The target is a siderophore ferric iron reductase from Vibrionaceae, or possibly one domain of it. The site combines helices bearing aromatic and aliphatic side chains with several loops, including a stretch near the C-terminus that mixes basic residues, leucines and cysteines.

Target sequence: MQNNDAFELLFSLSKQVTPYLSGHLSSTMLSSDISKQLNISCDNSKAINMLYERISQHSPEAGNAYWLTRTWDLLCWQPIYVSFIAVYRLNALPDIQNMSQSIQSDFIAGFTFHNSTLVVGSPEETIPLAALQLRTMFDSYRDEISCWTRIRPGFTNHLVADGLLNCIIKLQSFQPTLSNEYLIAQAQLWLEAFELPNKHLSSLQVDLISNKLKLVRTSCCLVYKCEGRKLCLDCPRHSDNKR

The starting design is a 66-residue minibinder: MREKYSLEDFDENSESRNDALNDFYREVIEDPEGYSEAEISAAFVAFLLYRLGIEGYAEPLRKLLE

Computed backbone of the complex, before any changes:
């Protein structure tokens, strides 16, 4: 399969997950409006701060912990989703570290690859490569956010772990013949590659009735602080998850 | 899905849409083989949009019921 065909498949599979996960391949590295694009080769501190401020303006009642949690999850969701699709559906990994992300008004959706680099391999071979690239990207985001607010690695690491494990639940739902044992082993590979504590595996629980995995997040997303919102099903504070 | 849910459950201004979303998402996770790929995708999209604070988070589910 030629690399361009693999990227077209990646973009098609991404849109099947959600229309918001829309990508394309472009040799042009630059946007003249850096405030609308994120890329590790650029200074993103101002663009991320503007996103944070727009979130605070749309949800002023929710408070700064929610605004920061939302900002972080928006930065991470596309790189994590695209990596999972590449690892499990393509058996190949693009240059994730240099993926550009498009900033919308108060969210991030849309991504661009600027080269057709592709490393073919099994999940066992590509997960370590993906994690290294994602960690580099996320460490850079955290450093840039630290210029204007306090942000701790423990806080962001819990959110990243929850995001990885949520993608394991998605994998189970789209491929329901995969065993719980296989999925837990895959979750462990991702956590180890990210250098995250194995204790996060306890967030994946086997539902005794359905015999499917379910997620109870380590961190609450705090969306319930927004007017008209309630606790998410996977929130550690949800009544179903206190049993 | 049409057996348990109506368009009104996912109205943009419905206070019950949070509960309906959580219920449908749980049903999909617990028995994915009982749902189409379109239903699974819509559940995950709506749940993602909900967690991201997006106002129109229920639209993917409404489209399934139209």
């Amino acid at each position: 399969m030629q690399n361009n065909d693999a990227f077209e498949l990646l973009f098609s599979l991404s849109k099947q997950v959600t229309p918001y996960l829309s990508g394309h391949l472009s040799s042009t590295m630059l946007s003249s409006d850096i405030s609308k694009q994120l890329n590790i080769s650029c200074d993103n501190s101002k663009a991320i701060n503007m996103l944070y401020e727009r979130i605070s303006q749309h949800s002023p009642e929710a408070g700064n912990a929610y605004w920061l949690t939302r900002t972080w999850d928006l930065l991470c969701w596309q790189p994590i989703y695209v990596s999972f699709i590449a690892v499990y559906r393509l058996n190949a990994l693009p240059d994730i570290q240099n993926m550009s992300q498009s900033i919308q008004s108060d969210f991030i959706a849309g991504f661009t690859f600027h080269n057709s680099t592709l490393v073919v391999g099994s999940p066992e071979e590509t997960i370590p490569l993906a994690a290294l690239q994602l960690r580099t990207m996320f460490d850079s985001y955290r450093d840039e956010i630290s210029c204007w607010t306090r942000i701790r690695p423990g806080f962001t690491n819990h959110l990243v772990a929850d995001g990885l494990l949520n993608c394991i639940i998605k994998l189970q739902s789209f491929q329901p013949t995969l065993s719980n044992e296989y999925l837990i082993a895959q979750a462990q590979l991702w956590l180890e590659a990210f250098e995250l504590p194995n204790k996060h595996l306890s967030s994946l629980q086997v539902d005794l009735i359905s015999n499917k995995l379910k997620l109870v997040r380590t961190s609450c997303c705090l969306v319930y602080k927004c007017e008209g919102r309630k606790l998410c099903l996977d929130c550690p504070r949800h009544s179903d998850n206190k049993r | 899905m049409r057996e348990k849910y109506s368009l009104e459950d996912f109205d943009e201004n419905s206070e019950s849409r949070n509960d309906a979303l959580n219920d449908f998402y749980r049903e999909v996770i617990e028995d994915p083989e009982g749902y189409s790929e379109a239903e699974i995708s819509a559940a995950f999209v709506a749940f993602l949009l909900y967690r991201l604070g997006i106002e129109g988070y229920a639209e993917p589910l409404r489209k399934l019921l139209e």

Nothing here is measured: the structures and all effects on binding are computed predictions. Each trial makes one or more swaps in the incumbent, meaning the best binder so far, and is compared with it.

Trial 1 is E30H/R51K. Both binder residues sit near like charges: E30 in helix 1 touches target S210 beside D207, and R51 in helix 2 rests on target C221 and C232 near R217. With this pair, the binder is expected to bind far less tightly. No reliable pose emerges, so I can't tell which swap does the damage.

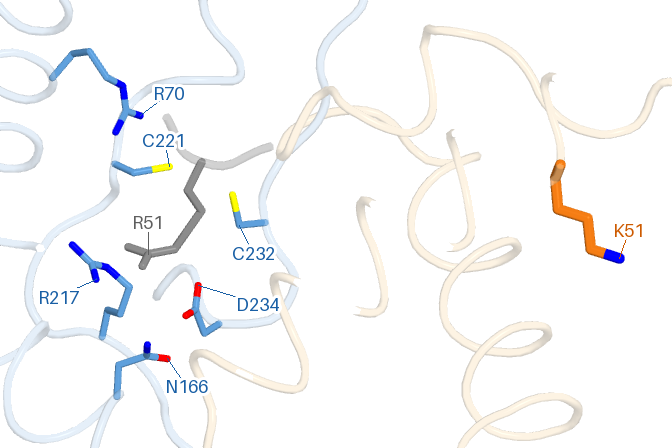
R51K overlaid on the earlier pose near target R217, C221 and C232, with the old side chain gray, the new one orange and target residues blue. Dashes in these pictures mark polar contacts in a single prediction; the discussion ignores those that don't recur across predictions.

Trial 2 is N18E/L48I. N18 in helix 1 hydrogen-bonds to the target's G228 backbone and touches K230, while L48 in helix 2 lies against target W77. I'd call this a heavy loser for predicted binding. The new contacts are uncertain. Beta-branched isoleucine may fit the tryptophan poorly, but the glutamate could also be responsible.

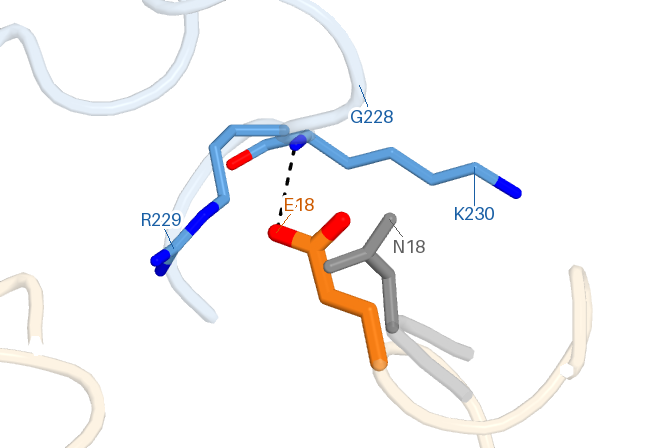
N18E beside target G228, R229 and K230.

Trial 3 is S41A/F44L, both in helix 2. S41 hydrogen-bonds to the target backbone at Q16 and V17, and F44 covers target I169, K170 and S173. Incorporating these is predicted to reduce affinity sharply. The binder can't be placed with confidence. Losing the hydroxyl, the broad ring or both could explain that.

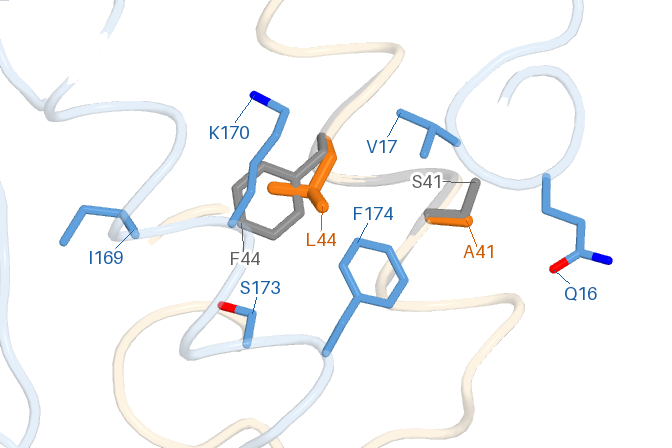
S41A/F44L on the earlier pose, with target Q16, V17, I169, K170 and S173.

Trial 4 is I29L/L52I. I29 in helix 1 contacts target I169; L52 in helix 2 touches target L74 and makes a backbone hydrogen bond to target R70. With these swaps, the binder likely ranks far below the incumbent. There is no dependable pose, but since both swaps merely exchange isomers, I suspect shape matters at one or both positions.

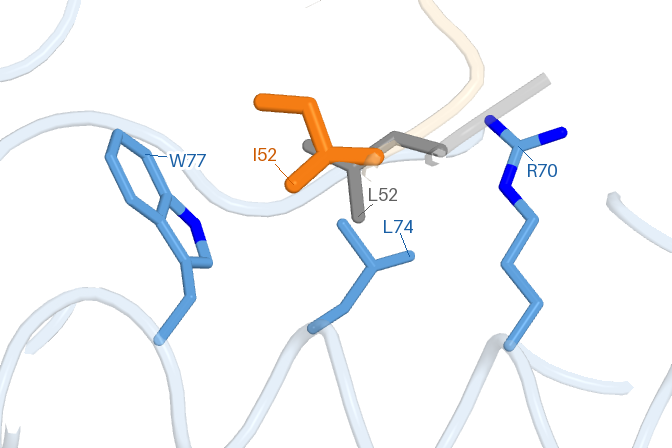
L52I among target R70, L74 and W77.

Trial 5 is N22F, in helix 1. The asparagine hydrogen-bonds to the target's L231 backbone and leans on L233. With N22F, the binder is expected to bind more tightly, and it becomes the incumbent. The ring lies across target K230, L231 and C232, and salt bridges appear from binder E33 to target K212 and from binder R51 to target D234. Broad nonpolar contact with this loop seems to outweigh the lost hydrogen bond.

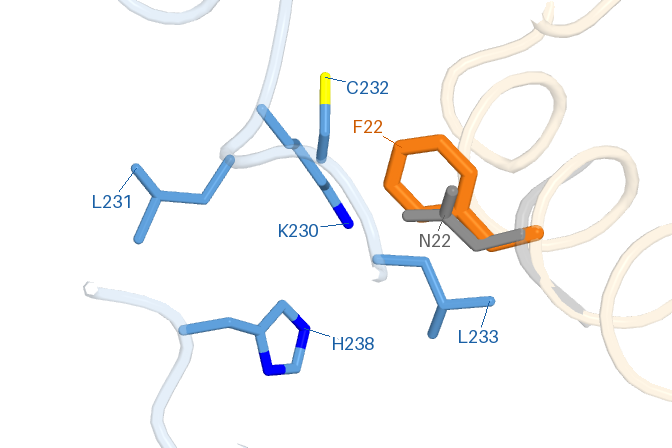
N22F with target K230, L231, C232 and L233.

Trial 6 is E30Q/G53Y. E30 still sits by target D207 and S210, and G53, in the loop after helix 2, hydrogen-bonds through its backbone to target R70. I'd call this a big predicted loser. No trustworthy complex results. Glycine allows backbone angles that tyrosine disfavors, which makes G53Y a suspect, though the pair doesn't isolate it.

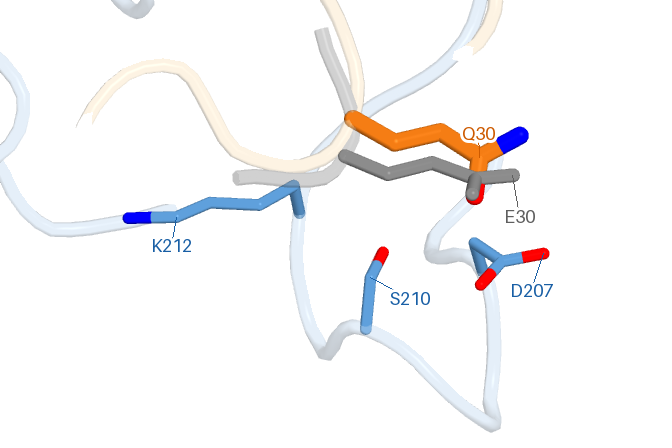
E30Q on the earlier pose, near target D207, S210 and K212.

Trial 7 is L52H. The leucine now touches target D73 and L74 and keeps its backbone bond to target R70. Incorporating L52H is predicted to reduce affinity greatly. Without a convincing pose, I can only infer that a polar ring substitutes poorly for leucine in this version of the binder.

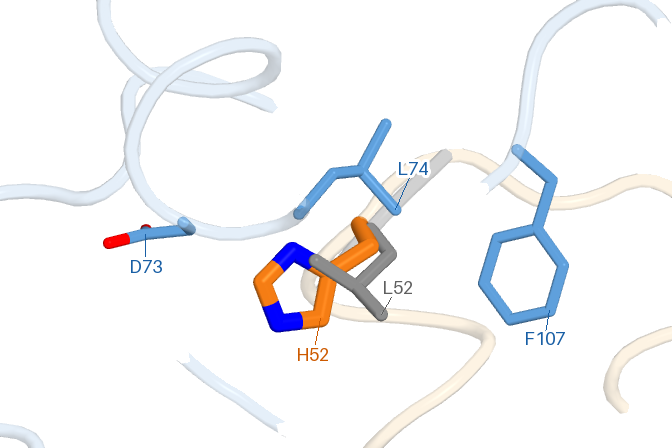
L52H on the earlier pose, with target D73, L74 and F107.

Trial 8 is F22V, replacing the ring that spans target K230, L231 and C232. With F22V, the binder likely ranks far below the incumbent, and its placement is unresolved. Hydrophobicity alone appears insufficient: valine offers neither phenylalanine's reach nor asparagine's hydrogen bond.

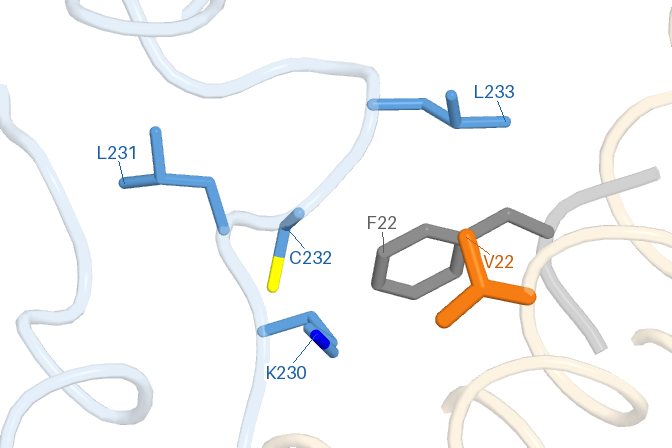
F22V next to target K230, L231, C232 and L233.

Trial 9 is E30R/V45T. E30 touches target S210 near the acidic D207, and V45 in helix 2 contacts target T18 and Y20. With this pair, the binder is expected to bind more tightly, so both swaps join N22F in the incumbent. R30 forms a salt bridge with target D207 and touches I209 and S210. T45 hydrogen-bonds to target T18 while staying against Y20. Elsewhere, binder F22 reaches target L233 and binder L52 reaches target W77, while the binder's E33 salt bridge and some packing by I40 and L48 drop out. Relieving repulsion and pairing hydroxyls are both plausible causes, and I can't separate them.

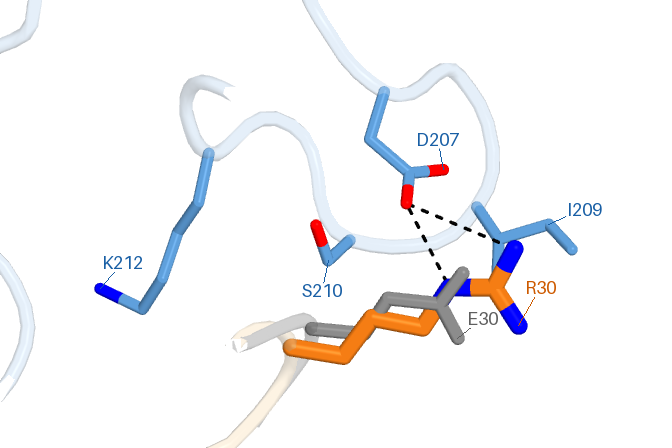
E30R with target D207, I209, S210 and K212.

Trial 10 is Y35M/E37L. Y35, in the loop between the helices, has no consistent target contact, and E37 in helix 2 only grazes target Q16. I'd call this neutral for predicted binding, so the incumbent stays. M35 still finds no steady partner, while L37 settles against target Q16 and F174. That extra packing apparently adds little.

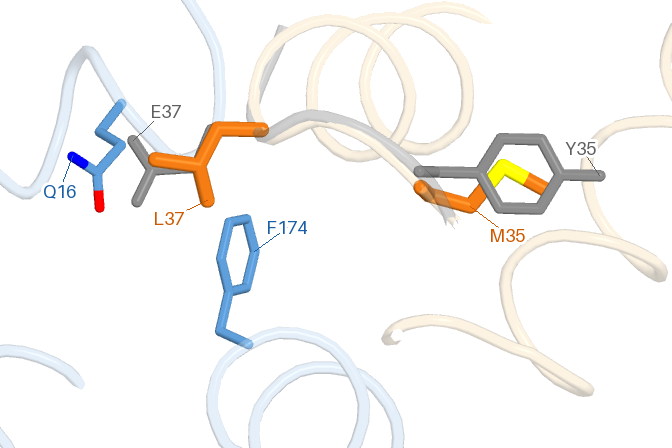
Y35M/E37L with target Q16 and F174.

Trial 11 is L52H again, now with R30 and T45 present. Here the leucine contacts target D73, L74 and W77, with its backbone bonded to R70. Incorporating L52H is predicted to leave affinity about the same, and it isn't kept. Histidine retains the contacts with target R70, D73 and L74 but trades W77 for F107, which binder L49 also reaches. Binder F22 and F47 lose target L233, and binder G53 loses its bond to target R70. Perhaps the swaps from trial 9 let the interface absorb a change it couldn't in trial 7.

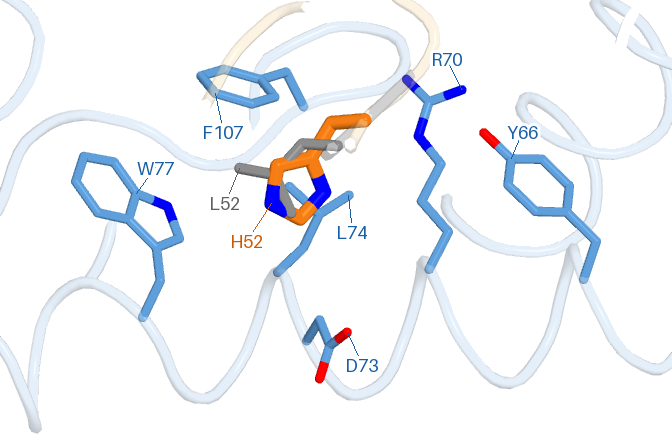
L52H among target R70, D73, L74, W77 and F107.

Trial 12 is I54V. This loop residue touches target F107 and makes a backbone hydrogen bond to target R229. With I54V, the binder likely ranks alongside the incumbent, which stays. Valine keeps the bond but loses F107, and binder L52 slips off target W77. Neither packing contact seems essential.

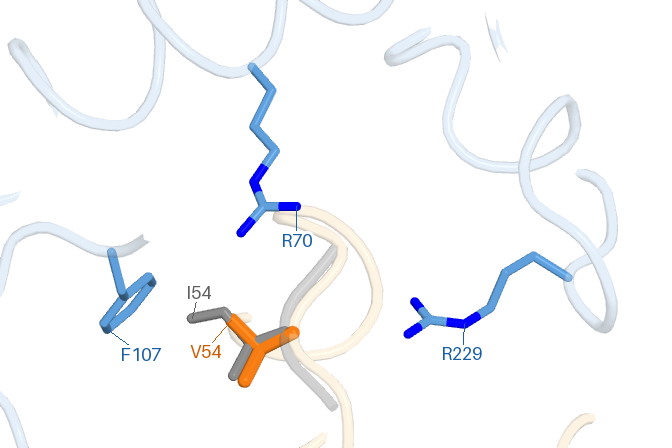
I54V with target R70, F107 and R229.

Trial 13 is E55D, at a loop position that just brushes target R229. With E55D, the binder is expected to bind about as tightly, so E55 remains. Aspartate gains a hydrogen bond to target H58, which may do little more than replace one to water.

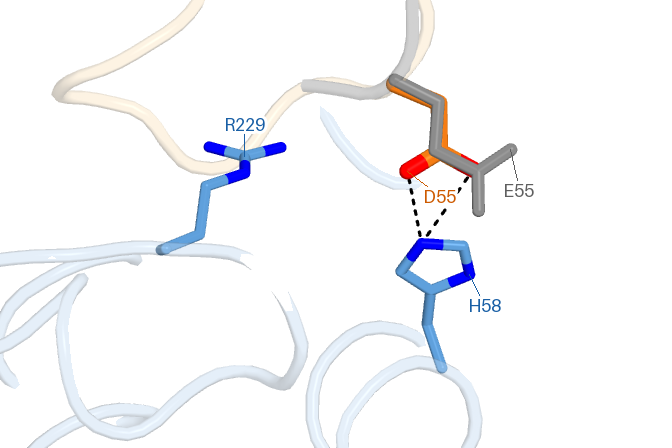
E55D near target H58 and R229.

Trial 14 is N18I. The asparagine still bonds to the target's G228 backbone and touches K230. I'd call N18I neutral in the prediction, and it isn't carried forward. Isoleucine keeps the K230 contact without the hydrogen bond, and binder F47 loses target C232. The bond looks dispensable here, so trial 2's drop may instead reflect the added charge or L48I, although the background differed.

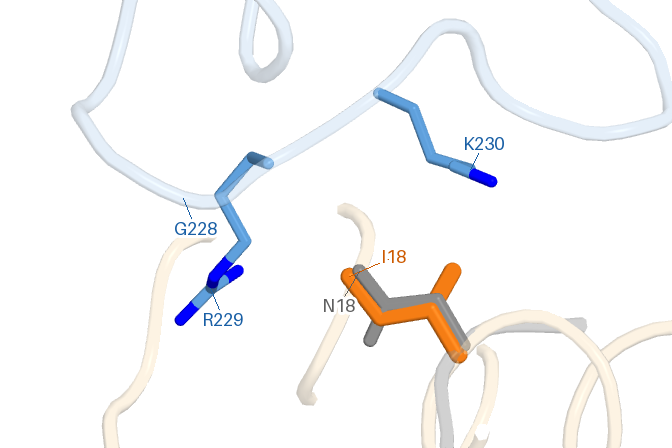
N18I beside target G228, R229 and K230.

Trial 15 is R30S. The arginine pairs with target D207 and lies against I209 and S210. Incorporating R30S is predicted not to alter affinity appreciably, so R30 stays. Serine only skims target S210 and K212, while binder E33 regains its salt bridge with K212. That may compensate, or trial 9's gain may owe more to removing glutamate or adding T45 than to arginine itself.

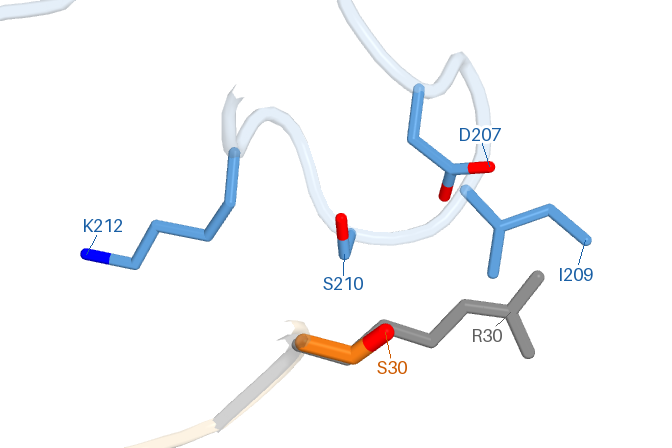
R30S with target D207, I209, S210 and K212.

The best design overall carries N22F/E30R/V45T and is predicted to bind far better than the start, with a confidently modelled interface.

Final sequence: MREKYSLEDFDENSESRNDALFDFYREVIRDPEGYSEAEISAAFTAFLLYRLGIEGYAEPLRKLLE

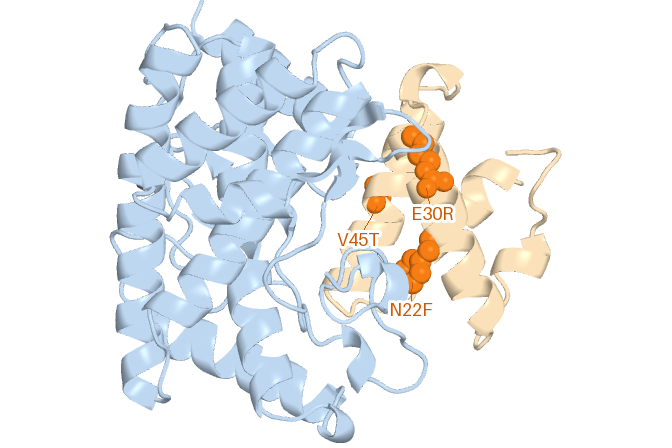
The whole final complex, with the target pale blue, the binder pale orange and side chains that differ from the start as orange spheres.

For this target, the predictions favor aromatic coverage of its R229 to D234 loop, supplied by binder F22, Y25, F47, Y50 and Y57. Complementary charges flank that patch, with binder D19 against target K230 and binder R51 against target D234. Along helix 2, the favored design has hydroxyls at 41 and 45 for target Q16 to T18, phenylalanine at 44 for the target helix around S173, and leucines at 48 and 52 beside target W77. At binder position 30, arginine and serine do about equally well, and an acid facing target D207 is probably best avoided.

The predictions argue against valine at binder position 22 and tolerate histidine at 52 only in the later background. I'd also keep binder I29, S41, F44, L48, R51 and G53, though the evidence for each comes from paired swaps. Binder positions 18, 35, 37, 54 and 55 accept the swaps tried on the final design, with no predicted gain.